Researcher: Any site on a protein surface poses a chemical problem: a binder must cover greasy groups while replacing the hydrogen bonds that polar groups make with water. Here the target is a NarL/FixJ family DNA-binding response regulator from Lentzea, and the binder is a nanobody, numbered sequentially along its chain.

Target: MALLRGQPAVDIVLVEQWQDADVLVVVHDRLRISDLRELREKMPEFTKPIVLVVQELRESQLLGAVEWGVRAVVPMAQATGDRLIRTITAVAAGAGEIPAKLIGPLLDQVHTLHDAVLRPNGLTSSGLTPREINVLTLIADGKDTTEVAQALWYSERTVKNIIQGMISRLNLRNRAHAVAYAARAGVI

Starting nanobody: EVQLVESGGGLVQPGGSLRLSCAASGFTISRSVMAWFRQAPGKEREGVSGIFIINSEAYYADSVKGRFTISSDNAKNTVYLQMNSLRPEDTAVYYCARVRRSSGAISLASSFDYWGKGTLVTVSS

Predicted structure:
């Protein structure tokens, strides 16, 4: 923080005045999960972007940092006053600055999360599987269980099991409610 | 003008493989439901496979499950049917079709608004 004192483009505020800040600058030699947790406990509703200045950030920490609101990572060796002001200004305007060498690993971690969590469960962002969405589309088009089964090469028992499974898993009341749920989610 | 053009048909021995292509023009397949049908001589046209391209969910008639794979390439605006372990009873003219906008019924020919001219597949022992 001493590098920013006296800079005309930046007003430094006290930690207890975090609600007035546009950007949070976090400085650590090595970031740990406990460090972010402590910060969140002091500022439970802080939603503004974070600039992280670190000596080292492991690839395994990238996704977690992004989830906590980090929009820029500046290596400590490159953290000059001018560089920090430019980064803070850009982040306040909605930009992100992540070192190029970390972008590939970040994209790999996003892909791994998709495969490990969403793909094995077969879920879309709505919480419905592609098969469930297709069944609900046909129901929304006015088809009964027999017609859905015929149209998709399923047995009637399979269609009933698909419908009951989604209703139970999502705590829905009935098939009409399931259709409404899918429509509100924009998937049908 | 909407057009669907099939290719890749031909003569193949039992147990062989062919890959059919359906090149679409006049619309973008990315939000379409597409299907393959076939018609053997003297028989009714029957559904073979279908795909909801928006979510990549594929469906198959029981007679072809495990042997045929439907896929798409949005960049080439093309739907494919990979046919493996071909049998003489797979001999037919194969048609690519687009499901009518409000339907999702991929096994019923009446649910389709555009059809290709077909490509002949002959499996000869």
């Amino acid at each position: 923080m001493a590098l920013l004192r006296g800079q005309p483009a930046v007003d430094i505020v006290l930690v207890e005045q975090w609600q007035d800040a546009d950007v949070l600058v976090v400085v650590h030699d090595r970031l740990r999960i406990s460090d972010l947790r402590e910060l969140r406990e002091k500022m439970p509703e802080f939603t503004k972007p974070i600039v992280l200045v670190v000596q080292e950030l492991r690839e395994s920490q990238l996704l977690g940092a992004v989830e906590w609101g980090v929009r820029a990572v500046v290596p400590m060796a490159q953290a000059t006053g001018d560089r920090l002001i430019r980064t803070i200004t850009a982040v306040a305007a909605g930009a992100g600055e992540i070192p190029a060498k970390l972008i590939g690993p970040l994209l790999d971690q996003v892909h791994t999360l998709h495969d490990a969590v969403l793909r094995p469960n077969g879920l879309t962002s709505s919480g419905l599987t592609p098969r469930e969405i297709n069944v609900l589309t046909l129901i929304a088009d006015g088809k009964d269980t027999t017609e859905v089964a015929q149209a998709l090469w399923y047995s009637e028992r399979t269609v009933k099991n698909i419908i009951q499974g989604m209703i139970s898993r999502l705590n829905l009341r009935n098939r009409a409610h399931a259709v409404a749920y899918a429509a509100r989610a924009g998937v049908i | 003008e909407v057009q669907l053009v099939e290719s890749g048909g031909g003569l193949v021995q039992p147990g062989g493989s062919l890959r059919l292509s359906c090149a679409a023009s006049g619309f973008t397949i990315s939000r379409s439901v597409m299907a393959w049908f076939r018609q053997a001589p003297g028989k009714e046209r029957e559904g073979v496979s279908g795909i909801f391209i928006i979510n990549s969910e594929a469906y198959y008639a029981d007679s072809v499950k495990g042997r045929f794979t439907i896929s798409s390439d949005n960049a080439k605006n093309t739907v494919y049917l990979q046919m493996n372990s071909l049998r003489p009873e797979d001999t037919a003219v194969y048609y690519c079709a687009r499901v009518r906008r409000s339907s999702g019924a991929i096994s019923l020919a009446s649910s389709f608004d555009y059809w290709g001219k077909g490509t002949l597949v002959t499996v000869s022992s």

Modeller: All structures and binding effects here come from computation, not measurement. The starting nanobody is the current lead, and it has no reliably predicted position on the target, so its residues have no known partners.

Researcher: The first round changes the binder's CDR3 loop: I to L at position 106 and S to T at position 107. Does that confer improved recognition?

Modeller: No, predicted recognition worsens. Both swaps are chemically modest, and the binder still finds no dependable placement. The starting design stays.

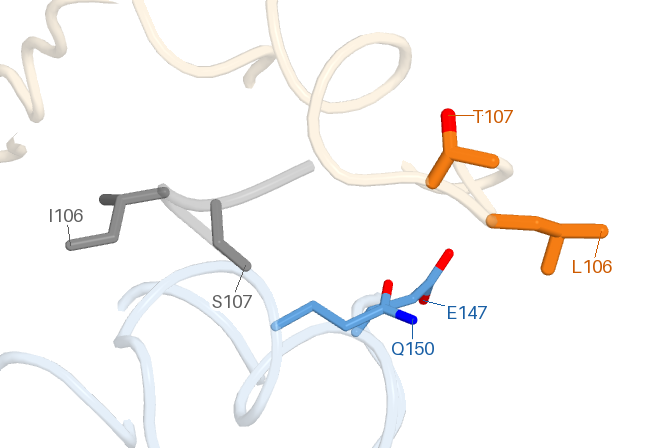
I106L and S107T near target E147 and Q150, with the old binder overlaid on the new pose, old side chains gray, new ones orange and target residues blue. Here and below, any dashes link polar atoms that lie close in one sampled model; the description keeps to bonds found in a majority of the models.

Researcher: How would you characterise the impact on the bound state of S to R at position 102 and S to K at position 107, both in CDR3?

Modeller: The modelled bound state is destabilised. Two small hydroxyl side chains become long, positive ones, with no credible partners emerging. Neither is kept.

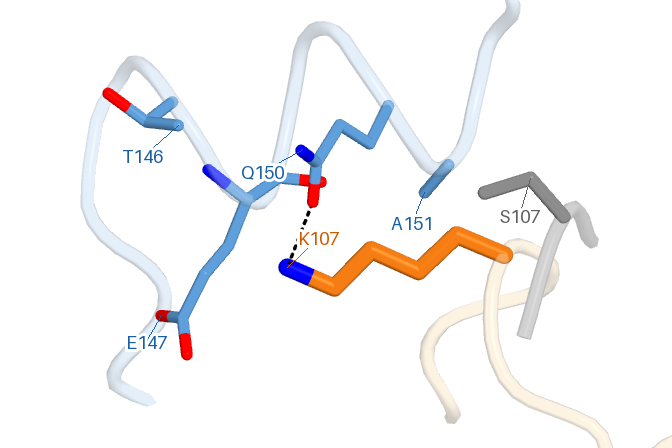
S107K near target T146, E147, Q150 and A151.

Researcher: How's binding affected by I to T at position 53, in CDR2, with A to S at position 105, in CDR3?

Modeller: Negatively, in the prediction. Each swap adds a hydroxyl, but the placement is too uncertain to say what either meets. Both are dropped.

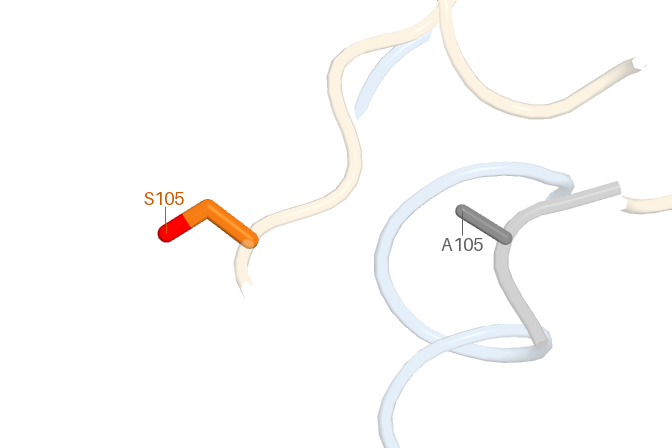
A105S, with no target residue close enough to be drawn.

Researcher: In CDR2, take F to I at position 52, N to R at position 55 and Y to S at position 59. Does recognition improve?

Modeller: No, it is predicted to worsen, and the pose stays unresolved. Losing two aromatic rings might remove useful packing surface, but the new arginine could also matter. The current lead stands.

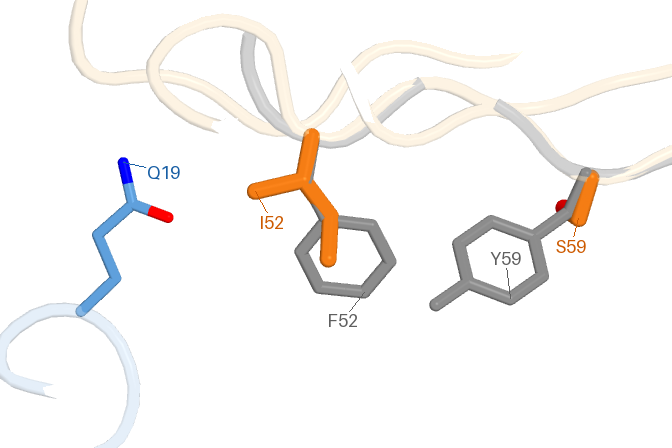
Y59S and F52I near target Q19.

Researcher: What happens to the bound state with N to I at position 55 and E to D at position 57 in CDR2, plus A to R at position 105 in CDR3?

Modeller: It is computed to be less stable, so the set is dropped. An amide turns greasy, an acid shortens and a positive charge appears, with no trustworthy geometry to separate their effects.

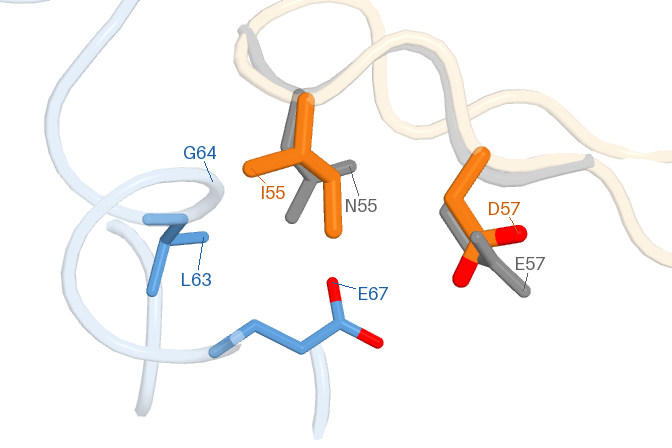
E57D and N55I near target L63, G64 and E67.

Researcher: How's binding affected by I to L at position 106 alone?

Modeller: Negatively, by the prediction, and the swap is set aside. Leucine only moves the branch point one carbon further from the backbone. Neither version docks convincingly, so contacts can't explain the difference.

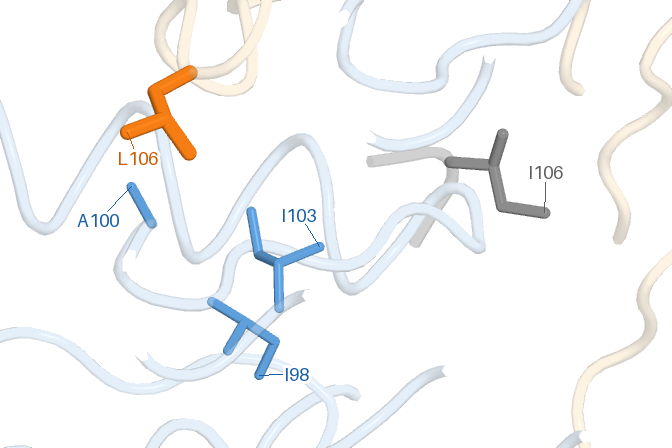
I106L near target I98, A100 and I103.

Researcher: Do F to I at position 52 and Y to L at position 59 in CDR2, with S to N at position 103 in CDR3, improve recognition?

Modeller: No, modelled recognition worsens. Both rings give way to greasy branched chains and a hydroxyl becomes an amide, yet no clear site emerges. The current lead is unchanged.

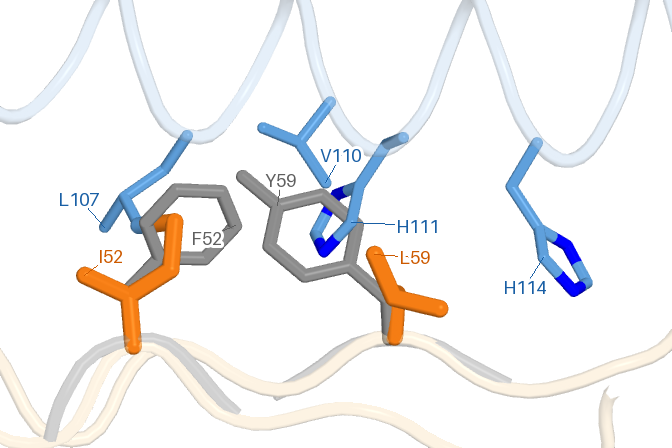
Y59L and F52I near target L107, V110, H111 and H114.

Researcher: How would you characterise the bound state after G to K at position 50 and F to V at position 52 in CDR2, with L to F at position 108 in CDR3?

Modeller: It is predicted to be destabilised, and none of these is kept. Lysine needs far more room than glycine, but with the placement still doubtful, crowding is only a guess.

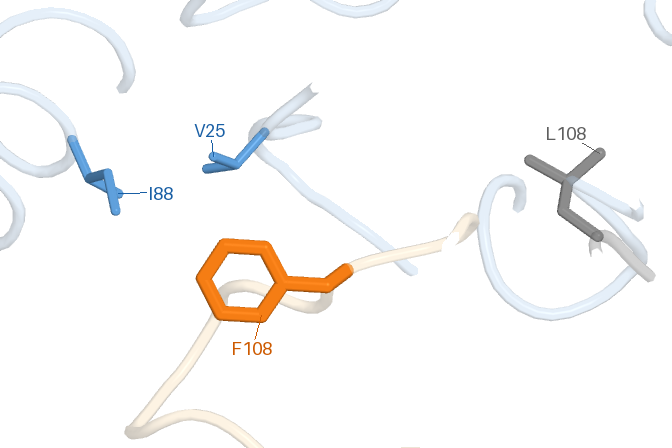
L108F near target V25 and I88.

Researcher: Within CDR2, how's binding affected by F to L at position 52, E to T at position 57 and Y to D at position 59?

Modeller: Negatively, as computed. The loop loses both rings and its negative charge moves, again without a believable pose. The starting design remains.

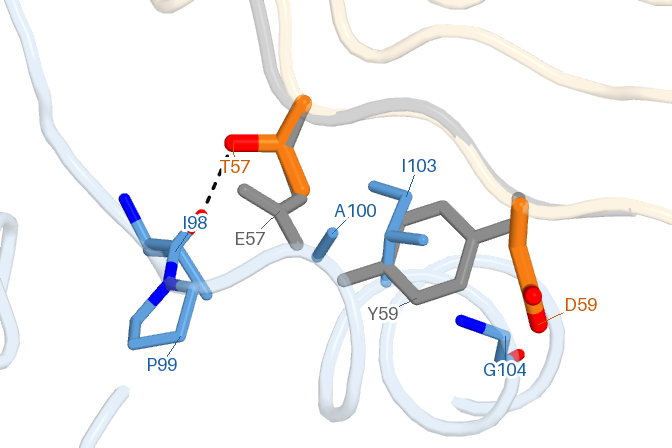
Y59D and E57T near target I98, P99, A100, I103 and G104.

Researcher: Does pairing A to S at position 105 with I to L at position 106 improve recognition?

Modeller: No, predicted recognition worsens. These neighbouring CDR3 swaps leave the binder without a settled position, and the pair is discarded.

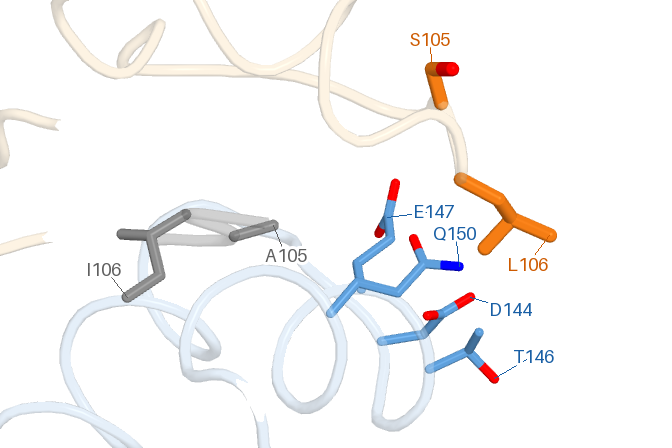
I106L and A105S near target D144, T146, E147 and Q150.

Researcher: What is the impact on the bound state of Y to L at position 59 in CDR2 and A to V at position 105 in CDR3?

Modeller: The modelled bound state is destabilised. Both new side chains are hydrophobic, but neither finds a reliable patch to cover. The current lead holds.

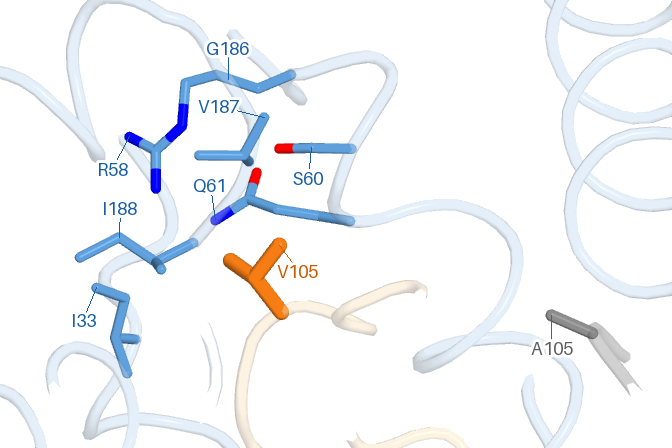
A105V near target I33, R58, S60, Q61 and V187.

Researcher: This round has A to S at position 105, I to L at position 106 and L to K at position 108, all CDR3 residues without established partners. How's binding affected?

Modeller: Positively, in the prediction, and this becomes the current lead. A credible pose appears. Binder S105 rests against target A151, while L106 forms a backbone-to-backbone hydrogen bond with A151 and lies against L152 and W153. Binder K108 only grazes target Q150.

The first two swaps fare worse without the third, so the lysine makes the difference in this combination. Its faint contact doesn't explain why. Perhaps exchanging a greasy side chain for a water-loving one changes how the loop sits.

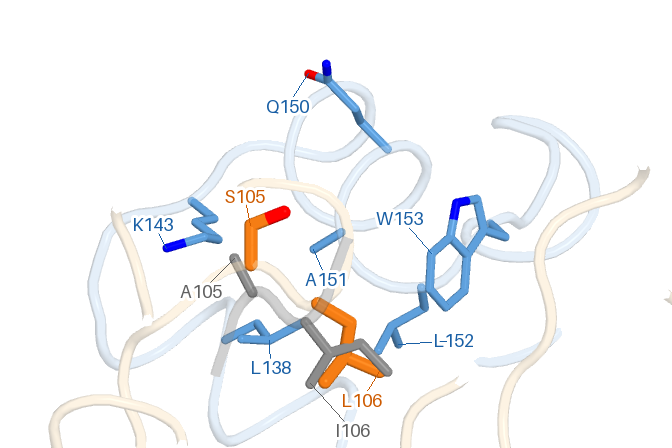
I106L and A105S with target L138, K143, Q150, A151, L152 and W153.

Researcher: Given those contacts of binder L106 with target A151, L152 and W153, does L to V at position 106 improve recognition?

Modeller: No, recognition is predicted to worsen, so leucine stays. Valine keeps the same partners, but binder S103 loses its backbone hydrogen bond to target K143. A shorter side chain, branched next to the backbone, may shift the loop. Any advantage of leucine depends on context, since it loses to isoleucine in the starting design.

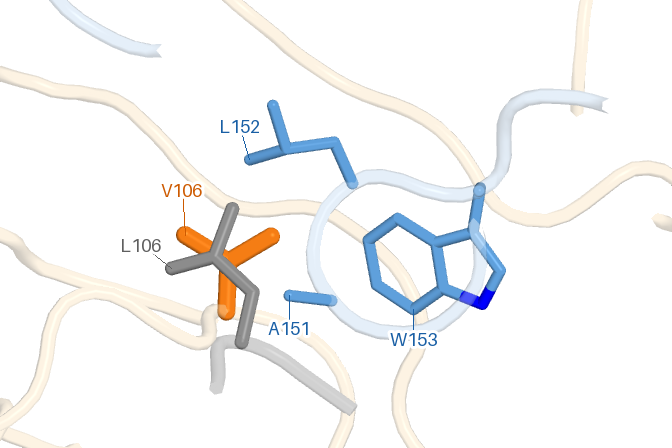
L106V with target A151, L152 and W153.

Researcher: Now combine F to A at position 52, S to Y at position 103 and L to V at position 106. Binder F52 leans on target N134 and L152; S103 touches D141 and has that backbone bond to K143; L106 meets A151, L152 and W153. How does the bound state respond?

Modeller: It is strongly destabilised in the model, and all three are rejected. The pose is no longer dependable. Valine alone does less damage, which suggests a further cost from removing the ring at 52, crowding position 103 with tyrosine, or both.

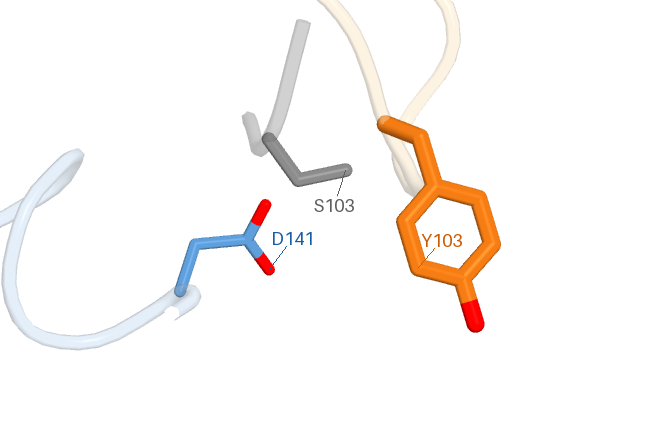
S103Y near target D141, with the variant overlaid on the earlier design's pose.

Researcher: Binder S107 hydrogen-bonds to the backbone of target Q150 and sits against W153. How's binding affected by S to T at position 107?

Modeller: Positively, as modelled, and T107 joins the current lead. Threonine preserves both interactions and also touches target A151. It probably helps by retaining the hydroxyl while adding a methyl for packing. The same swap is part of the losing first round, so its benefit may need a loop that is already seated.

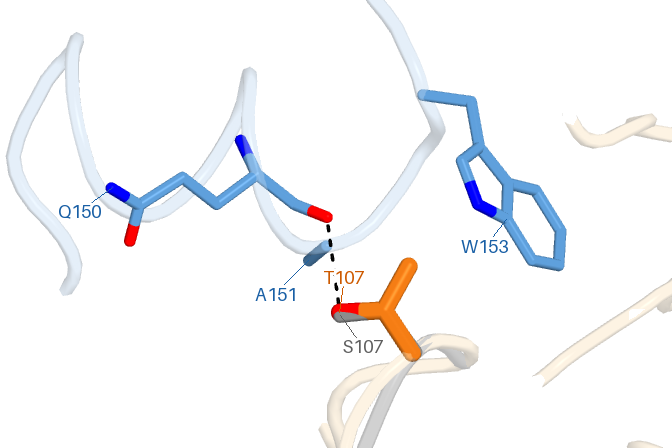
S107T with target Q150, A151 and W153.

Researcher: In CDR3, binder S102 just brushes target T137 and L138, and A109 has no lasting contact. Do S to P at position 102 and A to P at position 109 improve recognition?

Modeller: Yes, predicted recognition improves, and both are carried forward. P102 brushes the same residues, P109 gains no steady partner, and T107 even loses its touch on target A151. Contacts don't account for the gain. Proline restricts backbone rotation, so one or both may help hold the loop in its binding shape.

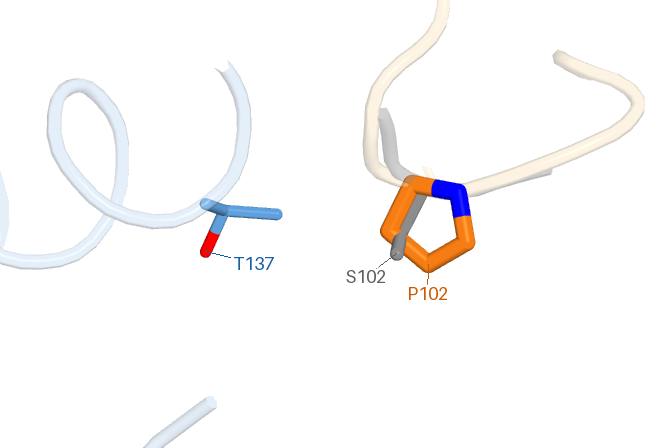
S102P beside target T137.

Researcher: Binder E57, in CDR2, lies against target P130 and R131, and R101, in CDR3, forms a salt bridge with target D141. How would you characterise the impact of E to R at position 57 with R to E at position 101?

Modeller: The computed bound state is greatly destabilised, and the binder loses its defined placement. Both swaps are dropped. In the previous geometry, they would put arginine beside target R131 and glutamate beside target D141. Like-charge repulsion is a plausible cause, though the two reversals can't be weighed separately.

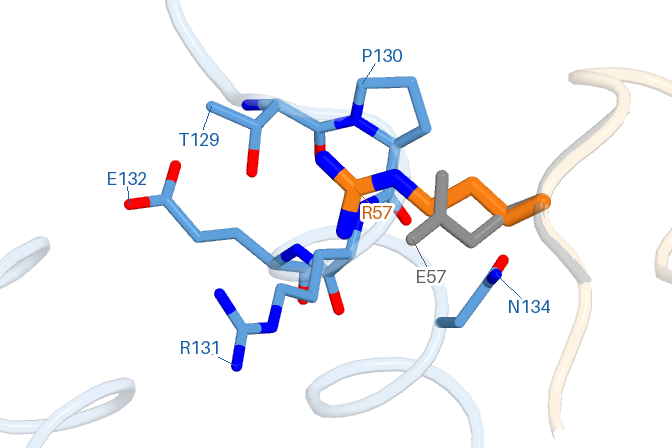
E57R near target P130, R131, E132 and N134, with the variant overlaid on the earlier design's pose.

Researcher: Take V to G at position 99, G to A at position 104 and S to D at position 111. None of these CDR3 residues touches the target consistently. How's binding affected?

Modeller: Positively, in the prediction, so all three enter the current lead. They still make no steady contact themselves. Elsewhere, binder S103 gains packing against target L138, while L106 loses its contact with L152. That suggests a small rearrangement of the loop, with no single swap identifiable as the cause.

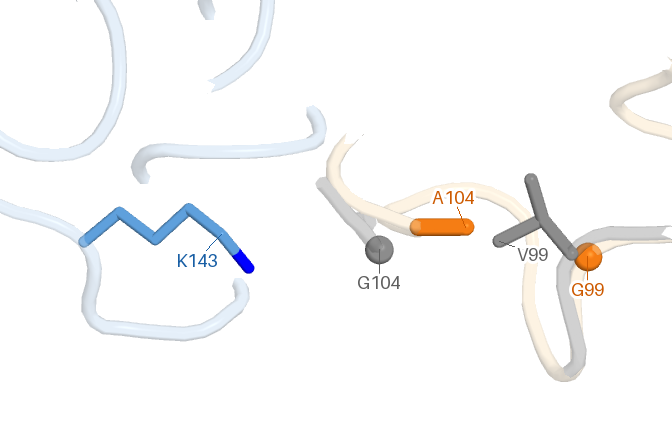
G104A and V99G near target K143.

Researcher: Which design is best overall?

Modeller: That last one. It is predicted to bind far better than the start, with moderate confidence in the interface. Its changes all lie in CDR3: G99, P102, A104, S105, L106, T107, K108, P109 and D111.

Final nanobody: EVQLVESGGGLVQPGGSLRLSCAASGFTISRSVMAWFRQAPGKEREGVSGIFIINSEAYYADSVKGRFTISSDNAKNTVYLQMNSLRPEDTAVYYCARGRRPSASLTKPSDFDYWGKGTLVTVSS

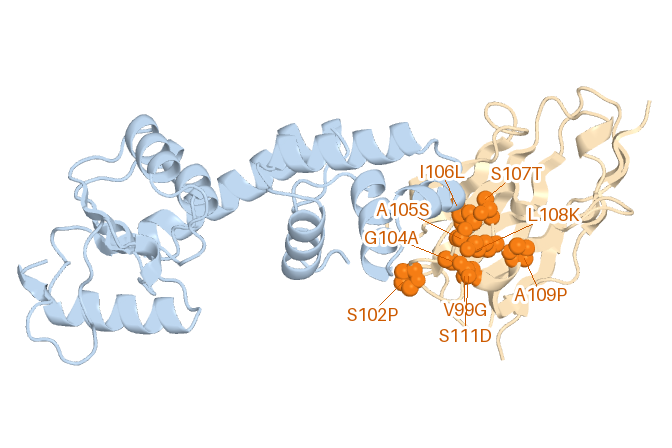
The whole final complex, with the target pale blue, the binder pale orange and side chains that differ from the start shown as orange spheres.

Researcher: So what does this target want from a binder?

Modeller: The predictions favor covering a mostly helical surface with aromatic side chains, flanked by matched charges. Binder F52 covers target N134, L138 and L152. Binder Y59 lies against target L152, W153 and Y154 and hydrogen-bonds to N134, while framework A61 also meets W153. The amide of binder N55 bonds to target N134 and sits against P130. For salt bridges, the models favor an acid at binder position 57 facing target R131 and arginine at 101 facing target D141.

In CDR3, they favor a small polar residue at 103, where serine hydrogen-bonds to target D141 and, through backbone, to K143. Serine at 105 rests on target A151. Leucine at 106 and threonine at 107 both meet target W153 and bond to the backbones of A151 and Q150 respectively. Residues with little or no contact matter too, notably lysine at 108 in this loop.

The predictions disfavor valine at 106 and reversing both charges together. Removing the rings at 52 or 59, or enlarging 103, also looks risky, although that evidence comes only from combined swaps.